# Mutating a nanobody against a GntR family regulator

The target is a GntR family transcriptional regulator from Sphingobacteriaceae.

Target sequence: MFPYKNVINIDKDSKMAVYIQIANAIVNGIRNGTLKAGTHLPGSRELARILSVHRKTVIAAYDELDAQGWINIFPRRYVAVSERIPSLNPRKWNPQTA

Starting nanobody, numbered sequentially along the chain: QVQLVESGGGLVQAGGSLRLSCAASGITFDFFTMAWYRQDPGKQRALVARIYLAGTTNYDDSVKGRFTISRDNAKNTVHLQMNSLKPEDTAVYYCNARDMMDFGEYWGQGTQVTVSS

All structures and binding effects here are computational predictions, and none comes from an experiment.

## A54K

Q: What happens when lysine replaces the small A54 in the binder's CDR2 loop?

A: The result is a predicted loss. Neither the starting design nor the mutant has a reliably modelled position on the target, so no contact explains it. The starting design remains the baseline, the design that receives the next mutation.

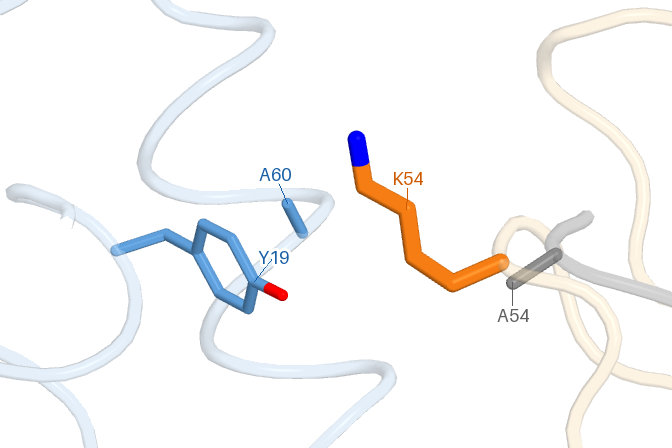
A54K is shown with the old side chain in gray, the new one in orange, and target residues Y19 and A60 in blue. Only one of the repeated predictions is pictured each time, with dashes for its possible hydrogen bonds; some don't hold up in repeat predictions, and the text doesn't count them.

## M100V

Q: Does a short, branched valine suit CDR3 better than the flexible M100?

A: No, M100V gives a predicted loss and is dropped. The position stays hydrophobic, and the binder's placement stays too uncertain to suggest a cause.

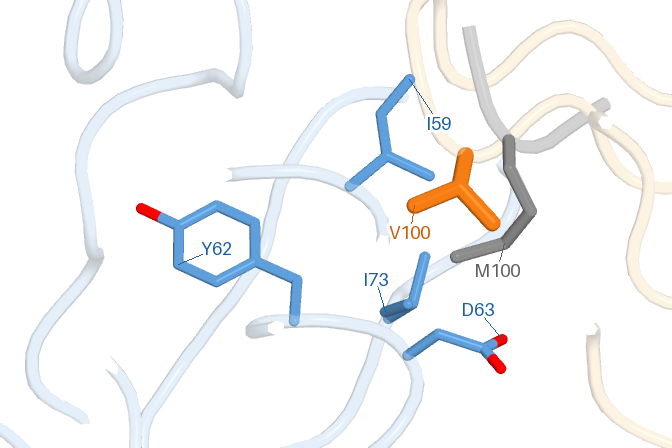
M100V is shown with target residues I59, Y62, D63 and I73.

## R98Y

Q: How does the binder fare with tyrosine in place of R98 in CDR3?

A: It takes a predicted loss, so R98 stays. Trading a positive charge for an aromatic ring leaves the binding mode unresolved.

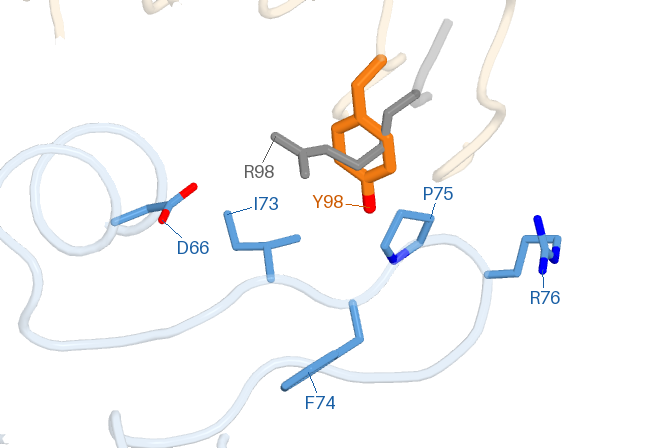
R98Y appears with target residues D66, I73, F74, P75 and R76.

## Y52P and D102N

Q: What comes of pairing Y52P in CDR2 with D102N in CDR3?

A: A predicted loss follows, and neither is kept. Proline restricts the backbone and asparagine removes a charge, but without a dependable complex neither change can be singled out.

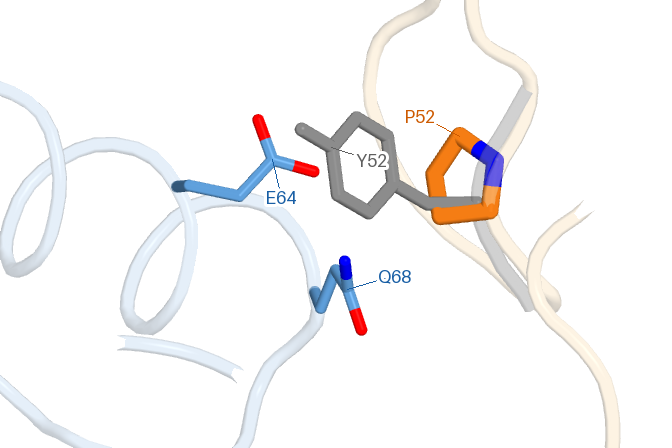
Y52P is shown with target residues E64 and Q68, the old binder overlaid on the new pose.

## Y52M and L53Y

Q: What if Y52M and L53Y shift the tyrosine one place along CDR2?

A: This mutant is a predicted loss, and the baseline is unchanged. It settles into no clear orientation, leaving no trustworthy contacts to compare.

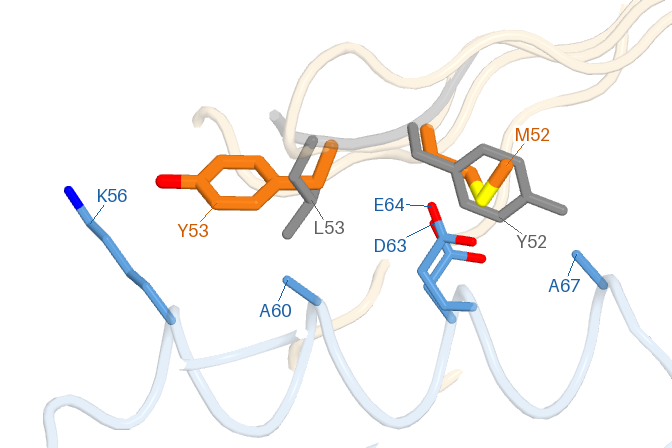
Y52M and L53Y appear with target residues K56, A60, D63, E64 and A67, the old binder superimposed on the new pose.

## R98F and F103V

Q: How does CDR3 respond to gaining a ring through R98F and giving one up through F103V?

A: The pair brings a predicted loss and is discarded. Where the binder sits is still unclear, and so is the reason.

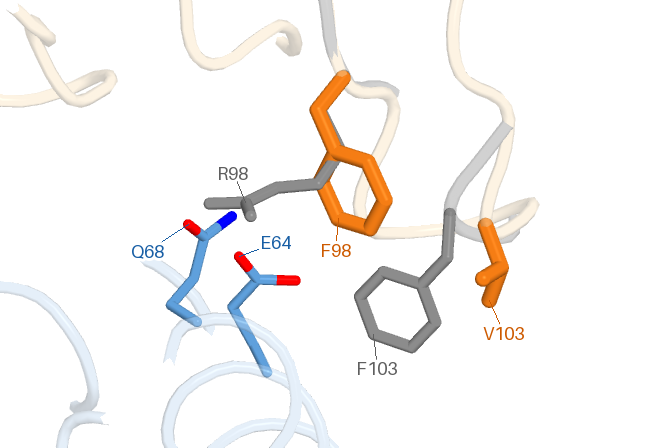
R98F and F103V are shown with target residues E64 and Q68, the old binder laid over the new pose.

## A54R and M100Y

Q: What do A54R in CDR2 and M100Y in CDR3 do together?

A: They produce a predicted gain and become the baseline. The binder now has a well-defined position. Its R54 lies against target Y19 and hydrogen-bonds to it, and also makes a backbone hydrogen bond to target D63. Binder Y100 nestles among target I59, Y62, D63, D66 and I73, with hydrogen bonds to D63 and D66 and a backbone hydrogen bond to target S44.

Tyrosine plausibly suits this mostly helical patch because its ring can cover nonpolar surface while its hydroxyl meets acidic groups. The mutations arrive together, however, so neither earns the credit alone.

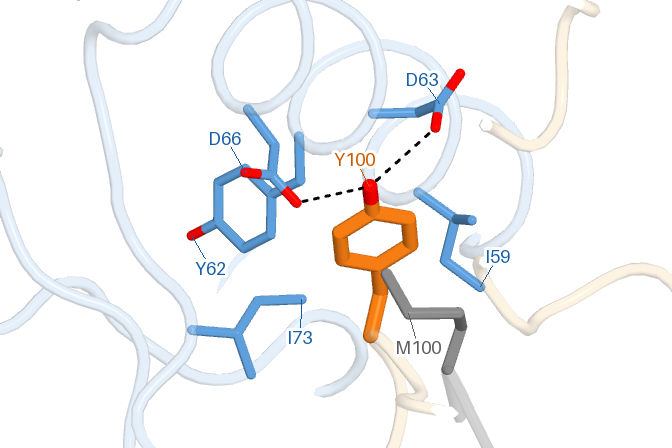
M100Y is shown among target residues I59, Y62, D63, D66 and I73.

## F103L

Q: What is the effect of trimming F103 in CDR3 to leucine?

A: F103L is a predicted gain and is carried forward. The phenylalanine touches target G43, I73, Y78 and V79. Leucine gives up G43 and I73 but keeps the strand residues Y78 and V79, along with a hydrogen bond between its backbone and that of target R76. The smaller side chain may fit more comfortably, though the contacts alone do not explain the gain.

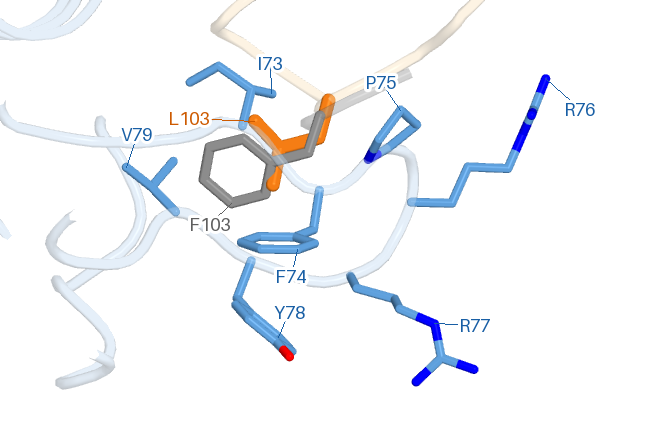
F103L appears beside the target stretch from I73 to V79.

## L53K

Q: How does lysine compare with L53 in CDR2?

A: It causes a large predicted loss, so L53 stays. The leucine rests against target D63 and makes a backbone hydrogen bond to it, whereas the mutant can no longer be placed reliably. A nearby acid does not guarantee that a positive charge will help, and leucine's nonpolar shape may matter more here.

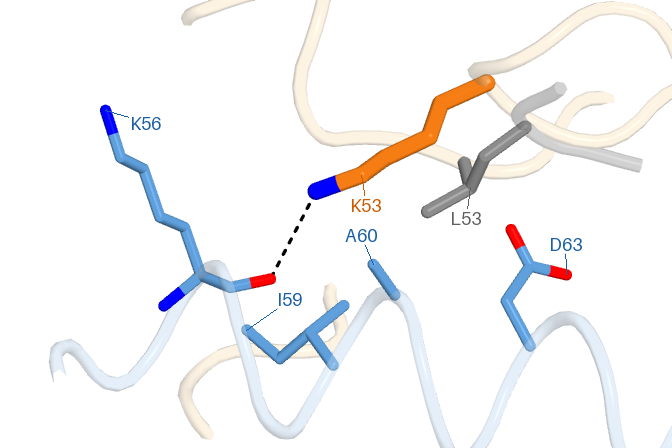
L53K is shown with target residues K56, I59, A60 and D63.

## R54K

Q: Does lysine serve as well as arginine at binder position 54?

A: No, the predicted loss is large, and R54 is retained. The charge is the same, yet the defined complex disappears, and with it the contacts to target Y19 and D63. Arginine's flat guanidinium group can both lie against a ring and donate hydrogen bonds, which probably counts for more than charge alone.

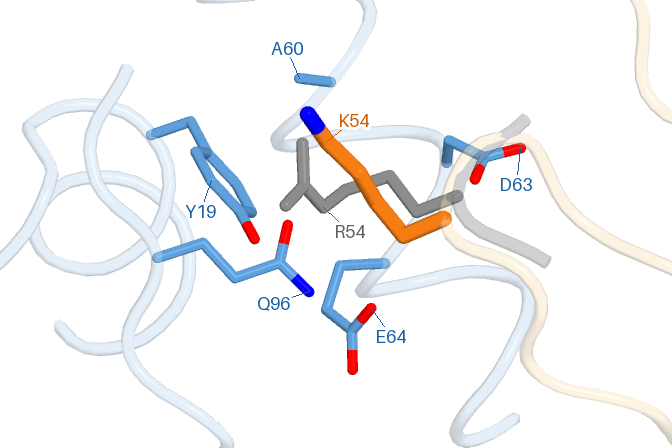
R54K appears with target residues Y19, A60, D63 and E64.

## Y100N and M101I

Q: What follows from the neighbouring CDR3 mutations Y100N and M101I?

A: A large predicted loss rules the pair out. In the baseline, binder Y100 spans the target patch around Y62, while binder M101 touches target R55 and I59 and makes a backbone hydrogen bond to R55. The mutant has no settled placement. Asparagine likely lacks tyrosine's reach and surface, although the branched isoleucine may contribute too.

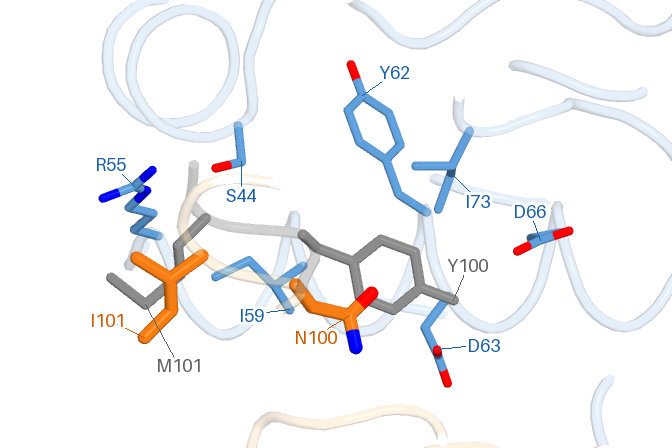
Y100N and M101I are shown with target residues S44, R55, I59, Y62, D63, D66 and I73.

## Y100L and D102Q

Q: Where does CDR3 stand with Y100L and D102Q combined?

A: The mutant shows a large predicted loss and is set aside. Its orientation on the target becomes uncertain. Binder D102 only grazes target R55, so removing the ring and hydroxyl of Y100 seems the likelier cause, though the effects are not separated.

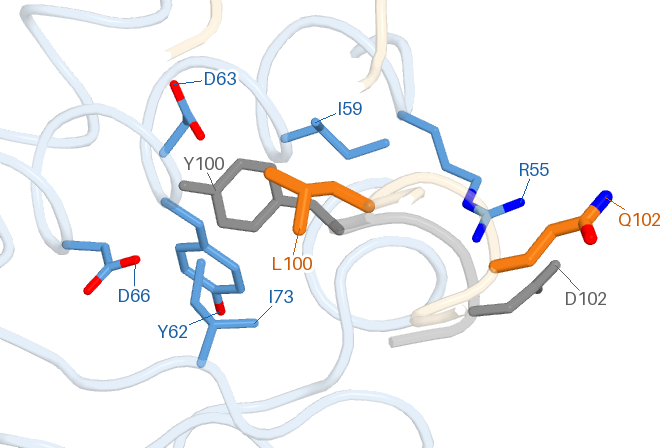
Y100L and D102Q appear with target residues R55, I59, Y62, D63, D66 and I73.

## M101E and D102E

Q: What happens when M101E and D102E put adjacent glutamates in CDR3?

A: They give a predicted gain and join the baseline. Binder E101 keeps methionine's contact with target R55 and I59, reaches target R45, and forms salt bridges with R45 and R55. Where binder D102 only brushes R55, E102 forms a salt bridge with R45.

Glutamate's length and charge appear to suit these helical arginines, though neither mutation is tested alone. The gain comes despite losing the backbone hydrogen bonds from binder 101 to target R55 and from binder Y100 to target S44, as well as binder F31's contact with target I59.

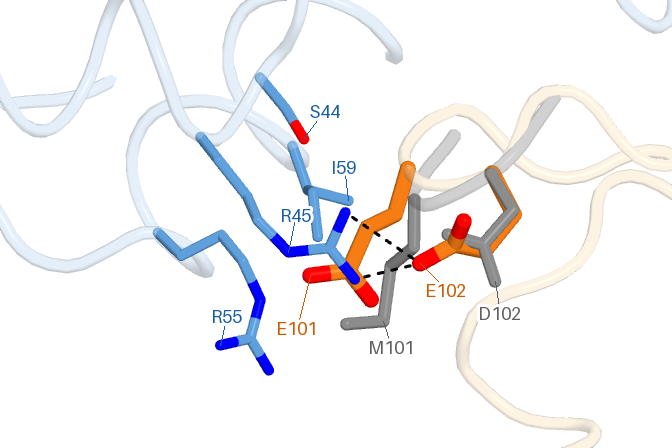
M101E and D102E are shown with target residues S44, R45, R55 and I59.

## Y100H

Q: How does histidine, another polar ring, perform at binder position 100?

A: Y100H leads to a large predicted loss, and tyrosine stays. The mutant has no dependable binding mode. This single mutation isolates the importance of Y100: a smaller ring probably cannot cover target I59, Y62 and I73 while hydrogen-bonding to target D63 and D66.

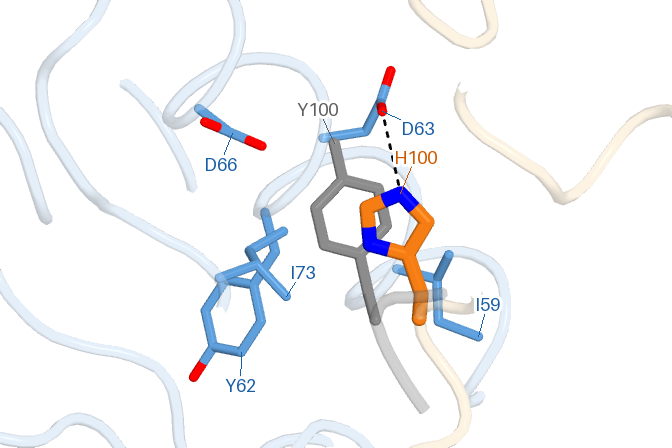
Y100H appears among target residues I59, Y62, D63, D66 and I73.

## Y100L and E102V

Q: What if Y100L and E102V make CDR3 more hydrophobic?

A: The outcome is a large predicted loss, and the baseline holds. Binder L100 still touches target I59, D63 and I73, but loses contact with Y62 and D66 and makes none of tyrosine's hydrogen bonds. Binder V102 finds no lasting partner, and neither it nor E101 forms a salt bridge with target R45.

Binder R54 also loses its backbone hydrogen bond to target D63. A new hydrogen bond from binder T33 to D63 and a salt bridge from binder R98 to target D66 apparently fail to compensate.

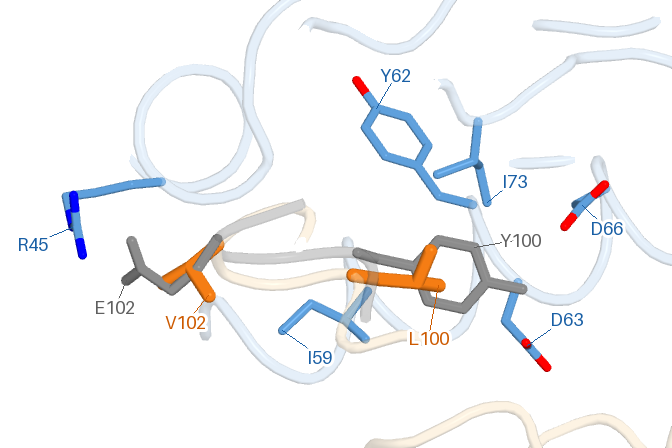
Y100L and E102V are shown with target residues R45, I59, Y62, D63, D66 and I73.

## L103F

Q: With the glutamates in place, what does restoring phenylalanine at binder position 103 do?

A: It brings a large predicted loss, so L103 remains. Phenylalanine keeps leucine's links to target R76, Y78 and V79 and adds target G43, I73 and P75, while binder Y100 regains its backbone hydrogen bond to target S44. These extra contacts do not explain the loss. The ring may strain the loop, which would fit leucine's advantage in both backgrounds.

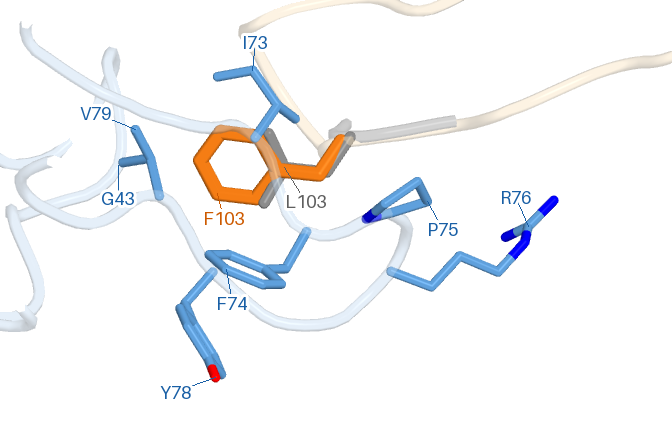
L103F appears with target residues G43, I73, P75, R76, Y78 and V79.

## A54R, M100Y, M101E, D102E and F103L together

The best design carries these five mutations. It shows a large predicted gain over the start, and its interface is modelled with confidence.

Final sequence: QVQLVESGGGLVQAGGSLRLSCAASGITFDFFTMAWYRQDPGKQRALVARIYLRGTTNYDDSVKGRFTISRDNAKNTVHLQMNSLKPEDTAVYYCNARDYEELGEYWGQGTQVTVSS

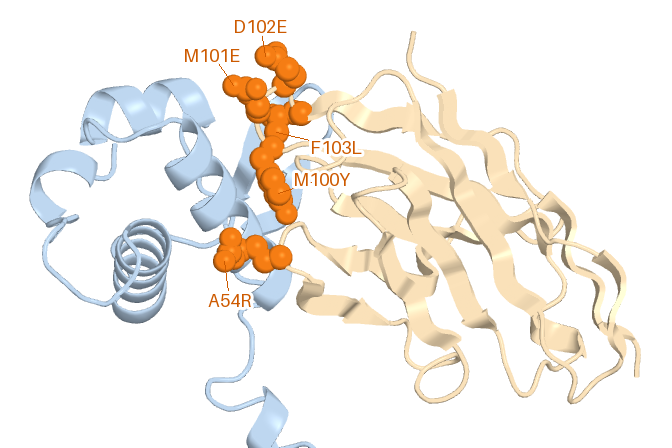
The whole final complex shows the target in pale blue and the binder in pale orange, with side chains that differ from the start as orange spheres.

## What this target wants from a binder

In CDR3, the predictions favor tyrosine at 100, offering a ring to target I59, Y62 and I73 and hydrogen bonds to target D63 and D66. They favor glutamates at 101 and 102 facing the basic patch of target R45 and R55, and leucine at 103 against target Y78 and V79.

In CDR2, they favor leucine at 53 beside target D63 and arginine at 54 against target Y19. Around this core, binder Y52 meets target D63, D66 and A67, binder T56 meets A67, binder F31 meets target K56, and binder R98 and E105 meet target P75.

The predictions argue against lysine at 53 or 54, phenylalanine at 103, and replacing Y100, whether by histidine alone or by asparagine or leucine in the pairs tried. They favor a close match of shape and chemistry, which neither a conserved charge nor extra contacts can guarantee.